# Fitting a minibinder to a protein sorting domain

A beta sheet is an awkward surface to bind. On this one, greasy side chains sit beside polar groups and positive charges, so a binder has to cover the former without stranding the latter away from water. The target is a secretion system C-terminal sorting domain-containing protein from Bacteroidota, and the binder is a 94-residue miniprotein.

Target sequence: MDCPPAPKPFTDKCIQMHIESLQPMLVEDSSHLTVLDCTTGRLVLKVLDIQGRVAKTVVTSMEEGNQRIALNMSDLRSGVYVLNAFFRDSFIKSFRFTKQ

Starting binder: SEDDNEKYSFSAEVTLVKDGKEVTQPISFGEITKKDLRQLAKILGMSEKDALFYSHYLQLMAYIKSVGGVKKIKVKADSKKLEKKLNKAVDKLL

Predicted starting complex, target first:
């Protein structure tokens, strides 16, 4: 059983869902989040600046399977950011990116 | 160039307070390639070594700020010097 768990609710023995990548990491206008083996549920992406303030939040409903989610970053000022991904209220993974 | 795909990562064990009790669990963070690290260092005007520390630190700070209830973090990194520096810096955030 190859369970790649981030911390999970006790009712979820082995979630195969994972977030493979955020690309590109040097962002002009947009980037893409690649999500594998997802189930239905709410994905929340919080983008934080270097002071830890939330610069934007993206909420989307996920479907079963593999998905590539387009993220519009054109509203962000140039700088370094961290994207924190939460699925069904559980932290999954974070990614650093740079907005040009 | 030929080492541009070399990857750096770190991991952590976090202790959270949930419903009045402590829960300790692992967390993993995204990797950074050598190419991306070089680019980050240029943007920040610092050495690649310092940029690597900053990249990892930012992910830890963002986690602490967004998750809430973080009581303790223990960081594991590939370099013992980097690991010690990160743990010291994170303790100041808590």
């Amino acid at each position: 059983m190859d369970c790649p768990p981030a911390p999970k609710p006790f009712t979820d023995k082995c979630i195969q869902m994972h977030i493979e990548s955020l690309q590109p990491m040097l962002v002009e206008d947009s980037s893409h989040l690649t999500v594998l083996d997802c189930t239905t549920g709410r994905l929340v992406l919080k983008v934080l600046d270097i002071q830890g303030r939330v610069a934007k939040t993206v909420v989307t409903s996920m479907e079963e399977g593999n998905q590539r989610i387009a993220l519009n970053m054109s509203d962000l000022r140039s700088g370094v950011y961290v994207l924190n991904a939460f699925f069904r209220d559980s932290f999954i993974k974070s990614f650093r990116f740079t907005k040009q | 160039s030929e080492d541009d795909n070399e990857k750096y990562s770190f991991s952590a064990e976090v202790t959270l307070v949930k419903d009045g009790k402590e829960v300790t669990q692992p967390i993993s963070f995204g990797e950074i390639t050598k190419k991306d690290l070089r680019q980050l260092a240029k943007i920040l005007g610092m050495s690649e070594k310092d940029a690597l520390f900053y990249s990892h630190y930012l992910q830890l700070m963002a986690y602490i700020k967004s998750v809430g209830g973080v009581k303790k973090i223990k960081v594991k990194a590939d370099s013992k010097k980097l690991e010690k520096k990160l743990n010291k810096a994170v303790d100041k955030l808590l």

Every structure and every effect on binding here comes from computation, not experiment. The starting binder lays its second helix across the target's strands, with support from its first helix and a loop. Each variant is built on the best design so far, called the reference, and compared with it. Edited residues always belong to the binder, and the residues they touch belong to the target.

1. The first variant changes aspartate 36 to glutamate and tyrosine 63 to glutamate. Asp36, in the first helix, grazes Met25, while Tyr63, in the second, packs against Phe91. With these edits, binding would probably be severely compromised. No reliable bound arrangement emerges. Putting a charge where an aromatic ring meets Phe91 is the likelier culprit, though the edits are not separated.

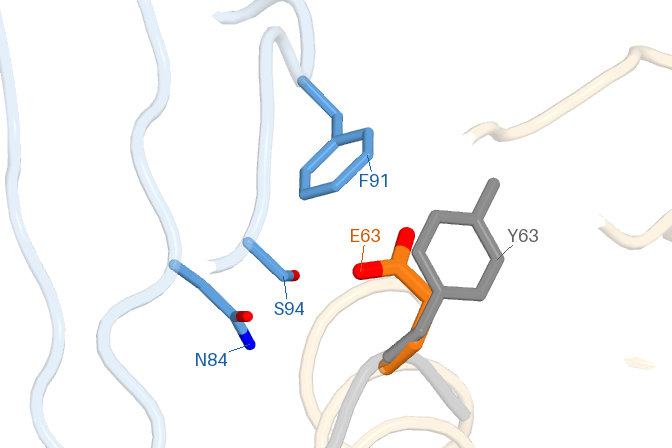
Tyrosine 63 to glutamate near the target's Asn84, Phe91 and Ser94, with the old side chain gray, the new one orange and target residues blue. These views use one predicted model apiece and draw its polar contacts as dashes; only those that persist from model to model count as bonds in the text.

2. Leucine 44 to aspartate comes with lysine 65 to aspartate. Leu44, in the first helix, brushes Val80, and Lys65, in the second, skims Leu48, Gln51 and Gly52. Together, the edits appear to disfavor binding in the model. Asp44 forms a salt bridge with Arg96, but the binder's Ile43 leaves Thr98 for Leu26, and its Met61 slips off Gln51 and Gly52. The ion pair may not repay the disturbed packing.

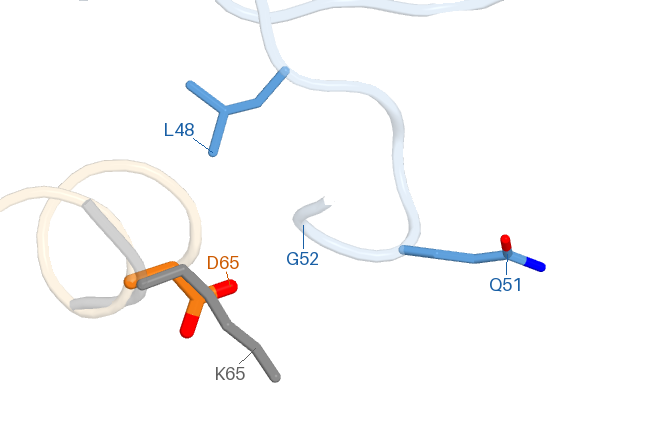
Lysine 65 to aspartate beside the target's Leu48, Gln51 and Gly52.

3. In the second helix, tyrosine 54 to arginine joins methionine 61 to leucine. Tyr54 lightly touches Ile50, while Met61 lies across the loop formed by Ile50, Gln51 and Gly52. The predicted consequence for complex formation is a loss. Leu61 packs only on Gly52, and although the binder gains hydrogen bonds to Arg96, branched leucine may cover this loop too poorly.

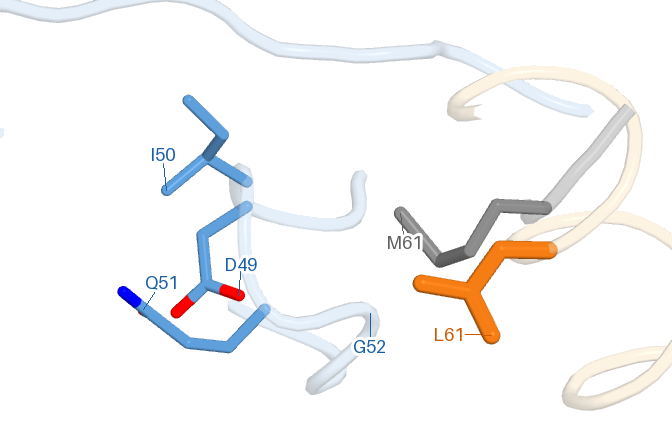
Methionine 61 to leucine at the target loop from Asp49 to Gly52.

4. Asparagine 5 to glutamate alters a loop residue with no lasting target contact. Predicted binding improves, and this variant becomes the reference. Glu5 makes no steady contact either, and the binder's Gln39 comes off Leu26, so the contacts do not explain the gain.

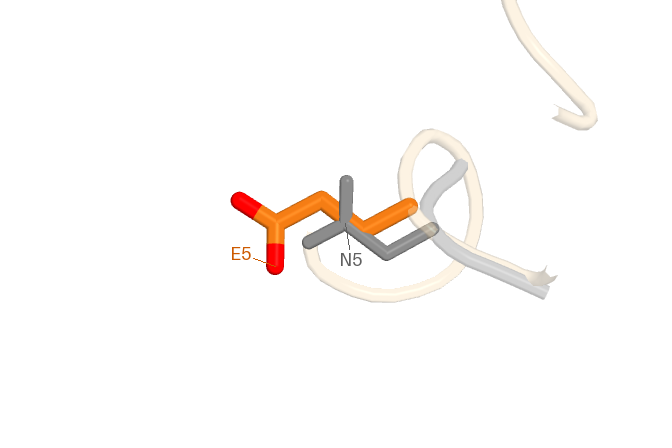
Asparagine 5 to glutamate, with no target residue near enough to draw.

5. Alanine 62 to serine changes a second-helix residue that nestles against Leu48 and Val82 and hydrogen-bonds to Asn84 through its backbone. The variant likely ranks far below the reference. Ser62 keeps Val82 and the hydrogen bond but loses Leu48, and the binder's Gln59 and Met61 also shed packing. A hydroxyl probably sits badly in this tight, greasy spot.

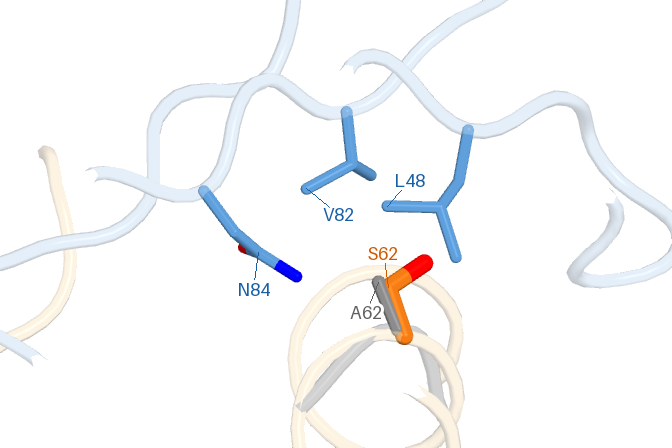
Alanine 62 to serine among the target's Leu48, Val82 and Asn84.

6. Phenylalanine 29 to histidine is paired with glutamine 59 to glutamate. Phe29, in a loop, grazes Lys93 and Ser94. Gln59, in the second helix, packs on Val82 and Arg96 and hydrogen-bonds to Ser94. Binding would probably be badly weakened. His29 has no stable partner, Glu59 merely rests on Ser94, and the backbone hydrogen bond from the binder's Gly30 to Ser94 disappears. Glutamate lacks glutamine's hydrogen-bond donor, which may matter here.

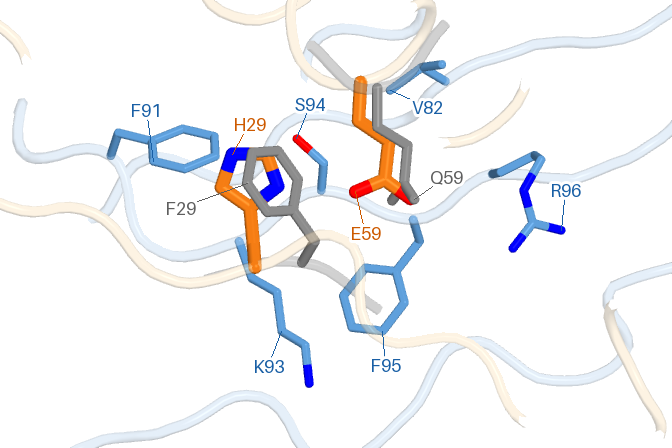
Glutamine 59 to glutamate and phenylalanine 29 to histidine near the target's Val82, Phe91 and Lys93 through Arg96.

7. Methionine 61 to glutamate replaces the side chain covering Ile50, Gln51 and Gly52. Taken on its own, the edit appears to strongly disfavor predicted binding. Glu61 holds no steady contact, and the binder's Ala62 loses Leu48. A carboxylate presumably prefers water to this loop.

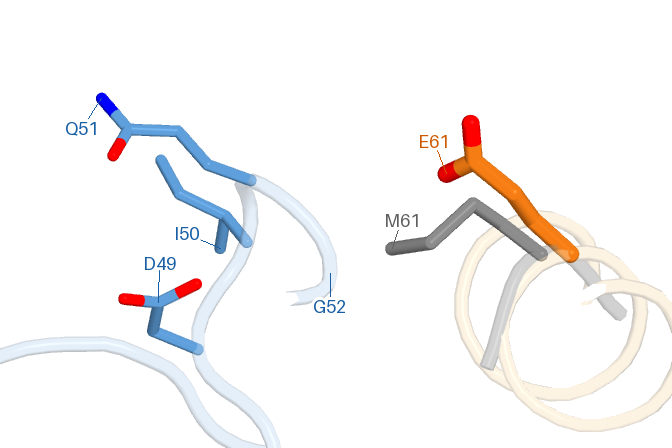
Methionine 61 to glutamate opposite the target's Asp49, Ile50, Gln51 and Gly52.

8. Glutamine 25 to isoleucine accompanies glutamine 59 to tryptophan. Gln25, on the binder's second strand, packs on Phe10, while Gln59 meets Val82, Ser94 and Arg96. The expected consequence is a large loss of binding. Ile25 leaves Phe10, and Trp59 packs on Val82 and Ser94 without the hydrogen bond. The binder's Gly30 again loses its backbone link, suggesting that Gln59 helps hold this arrangement together.

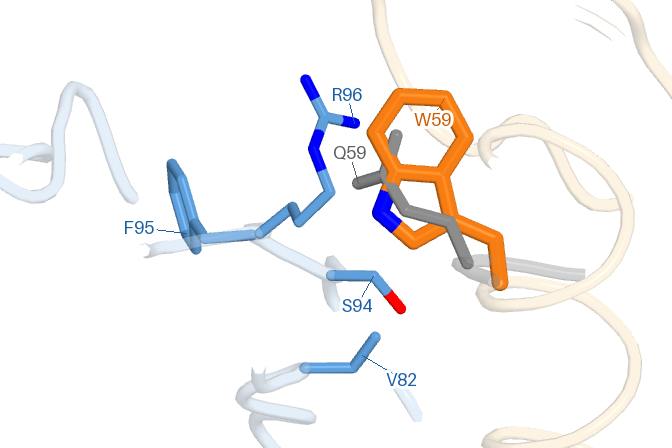
Glutamine 59 to tryptophan beside the target's Val82, Ser94, Phe95 and Arg96.

9. Next come proline 26 to arginine and valine 67 to lysine. Pro26, on the second strand, brushes Phe10, and Val67, in the second helix, packs on Phe86. Modelled binding suffers heavily. Arg26 finds no lasting partner, and Lys67 only skims Phe86 and Asp89. The nearby acid seems a poor substitute for snug hydrophobic contact, though losing proline could also contribute.

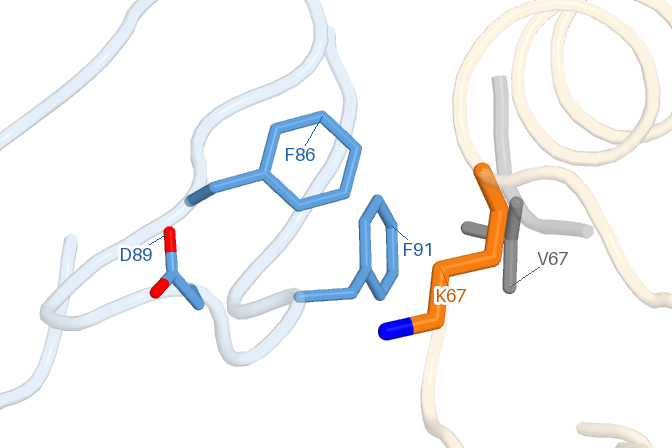
Valine 67 to lysine near the target's Phe86, Asp89 and Phe91.

10. Glutamine 25 to lysine and isoleucine 27 to serine both alter the second strand. Both original residues pack on Phe10, and Ile27 also meets Phe91. The variant likely ranks well below the reference, by a wide margin. Lys25 loses contact and Ser27 hardly reaches Phe91, probably leaving these target rings less well covered.

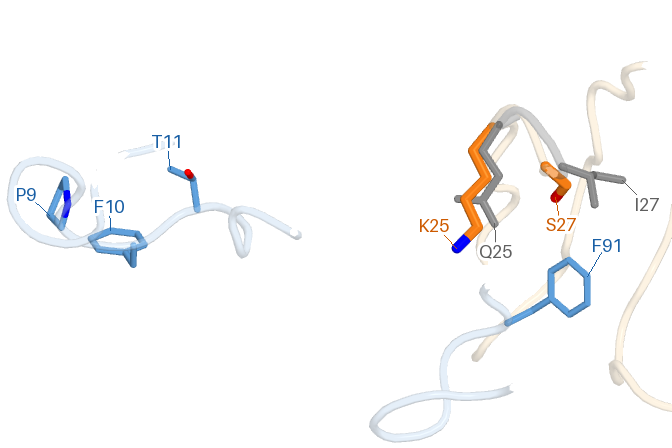
Isoleucine 27 to serine and glutamine 25 to lysine near the target's Pro9, Phe10, Thr11 and Phe91.

11. This variant combines serine 28 to threonine, methionine 61 to phenylalanine and serine 66 to aspartate. Ser28, in a loop, grazes Phe91 through Ser94, and Met61 covers Ile50 through Gly52. Ser66, in the second helix, hydrogen-bonds to Asn84 and packs on Phe86. Binding would probably be improved, so all three edits enter the reference. Thr28 packs on Lys93, and Phe61 on Gln51 and Gly52. Asp66 keeps serine's contacts while adding Leu48 and a salt bridge to Lys46. That is an attractive explanation, but the credit cannot be divided.

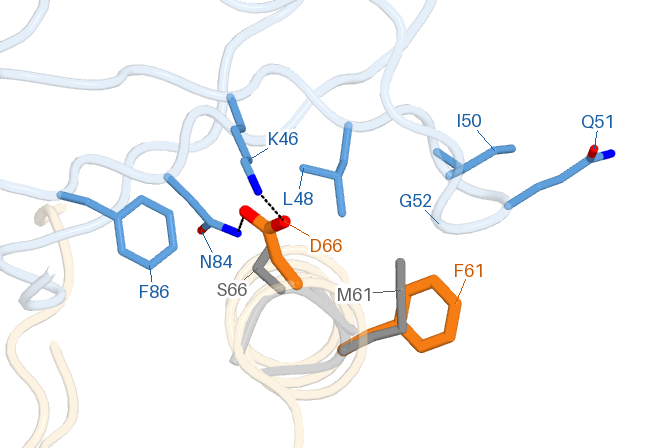
Serine 66 to aspartate and methionine 61 to phenylalanine with the target's Lys46, Leu48, Ile50 through Gly52, Asn84 and Phe86.

12. Threonine 28 to tyrosine joins aspartate 66 to glutamate. Thr28 rests on Lys93, and Asp66 engages Lys46, Leu48, Asn84 and Phe86. In the model the pair appears roughly binding-neutral, and the reference stands. Tyr28 only brushes Ile92 and Lys93. Glu66 gives up Asn84 and Phe86 but keeps Leu48 and the salt bridge, hinting that charge matters more here than length.

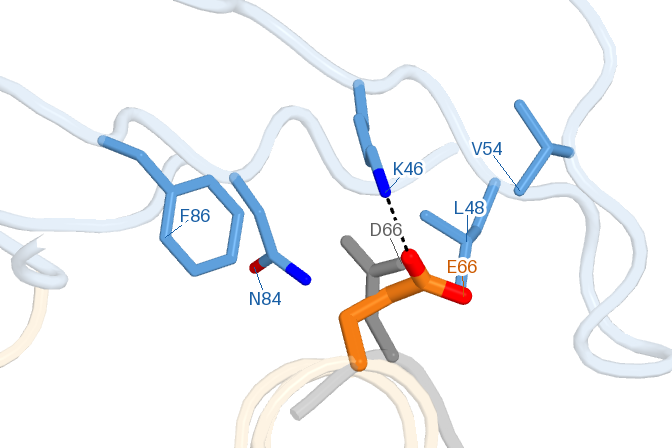
Aspartate 66 to glutamate among the target's Lys46, Leu48, Val54, Asn84 and Phe86.

13. Phenylalanine 61 to glycine concerns the ring lying on Gln51 and Gly52. The predicted consequence is a large loss. Gly61 makes no steady contact. The loop probably needs a sizeable nonpolar cover, and glycine may also loosen the helix.

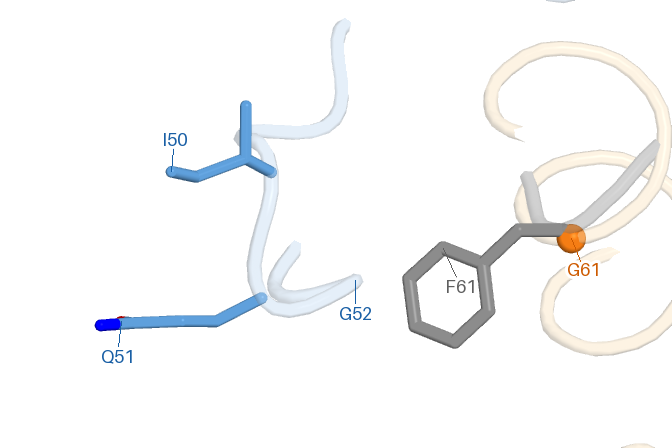
Phenylalanine 61 to glycine beside the target's Ile50, Gln51 and Gly52.

14. Glutamate 31 to lysine comes with tyrosine 63 to leucine. Glu31, in a loop, grazes Met25, and Tyr63 packs on Phe91. Computed binding suffers. Lys31 still grazes Met25, while Leu63 keeps Phe91 and adds Phe10, so the contacts offer no clear explanation.

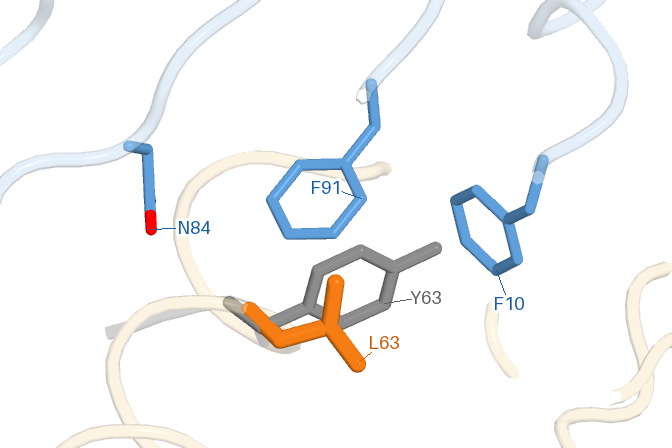
Tyrosine 63 to leucine near the target's Phe10, Asn84 and Phe91.

15. Leucine 58 to tryptophan is combined with aspartate 66 to arginine. Leu58, in the second helix, packs on Ile50 and Val80, and Asp66 pairs with Lys46. The variant likely ranks far below the reference. The model settles on no trustworthy complex. Tryptophan may crowd its site, arginine may repel Lys46, or both.

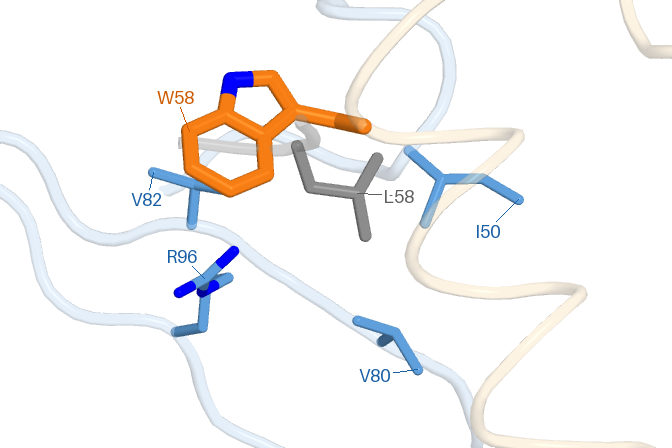
Leucine 58 to tryptophan among the target's Ile50, Val80, Val82 and Arg96.

16. Here the edits are leucine 44 to methionine, leucine 58 to lysine and tyrosine 63 to tryptophan. Leu44 brushes Val80, Leu58 packs on Ile50 and Val80, and Tyr63 meets Phe91. Binding would probably be gravely compromised. Again the binder has no dependable placement. Burying lysine between hydrophobic residues is a plausible cause, although the other edits may contribute.

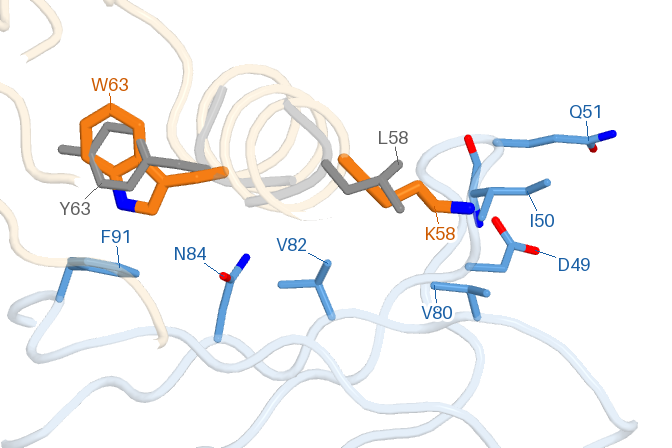
Leucine 58 to lysine and tyrosine 63 to tryptophan, laid onto the earlier design's pose near the target's Ile50, Val80, Val82 and Phe91.

17. Phenylalanine 29 to tyrosine, leucine 40 to tyrosine and serine 55 to isoleucine arrive together. Phe29 skims Lys93 and Ser94. Leu40, in the first helix, packs on Arg96, which Ser55 grazes from the second. The edits appear to strongly disfavor predicted binding. Yet Tyr29 packs on Ser94, Ile55 packs on Arg96, and Tyr40 reaches Val80 and Arg96 through Thr98, hydrogen-bonding to Arg96's backbone. The binder's Asp36 loses Met25, but the contacts hardly account for the drop.

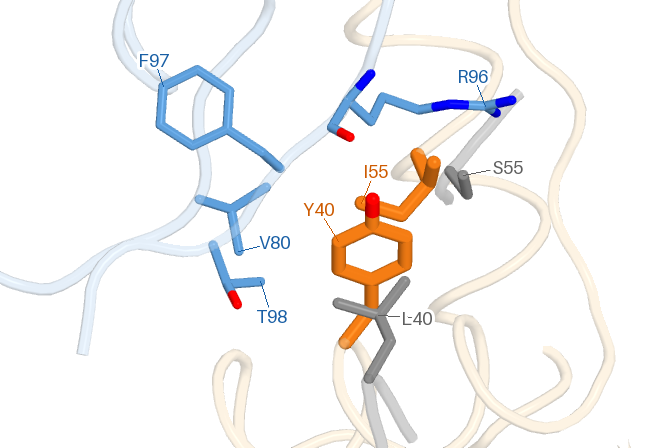
Leucine 40 to tyrosine and serine 55 to isoleucine near the target's Val80, Arg96, Phe97 and Thr98.

18. Lysine 7 to isoleucine is paired with serine 55 to aspartate. Lys7 sits in a loop without steady target contact, and Ser55 grazes Arg96. The predicted consequence is a gain, and both edits are kept. Asp55 forms a salt bridge with Arg96, and the binder's Gln39 returns to Leu26. Charge pairing is the natural explanation, though Ile7, still out of contact, could help indirectly.

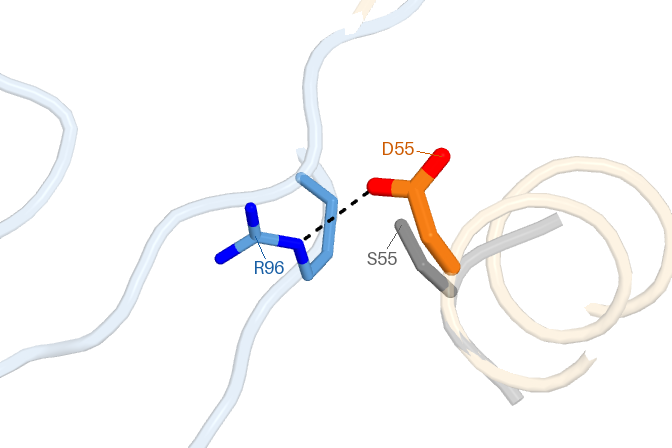
Serine 55 to aspartate beside the target's Arg96.

This last reference is the best design overall, carrying Glu5, Ile7, Thr28, Asp55, Phe61 and Asp66. It has a confidently modelled interface and is predicted to bind far better than the start.

Final binder: SEDDEEIYSFSAEVTLVKDGKEVTQPITFGEITKKDLRQLAKILGMSEKDALFYDHYLQLFAYIKDVGGVKKIKVKADSKKLEKKLNKAVDKLL

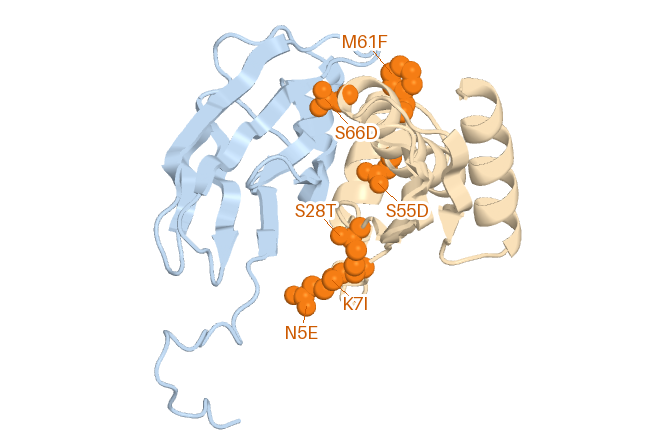
The final complex, with the target pale blue, the binder pale orange and side chains that differ from the start as orange spheres.

## What this target wants

The predictions favor a second helix with a nonpolar middle and acidic flanks. The binder's Leu58 covers the target's Ile50 and Val80, a small alanine at 62 fits against Val82, and phenylalanine or methionine at 61 covers the Gln51 and Gly52 loop. The binder's Ile27, Tyr63 and Val67 meet the target's Phe91 and Phe86, while its Gln59 and the backbone of Gly30 hydrogen-bond to Ser94. On the flanks, the favored designs place aspartate 55 against the target's Arg96 and an acid at 66 against Lys46.

The clearest things to avoid, each tested alone, are serine at binder position 62 and glutamate or glycine at 61. Combined edits also argue against charges at 58, 63 and 67, against replacing Gln59, and against a positive charge at 66. Extra contacts, even a salt bridge, do not guarantee better predicted binding, and the favored designs add theirs while keeping the hydrophobic center largely intact.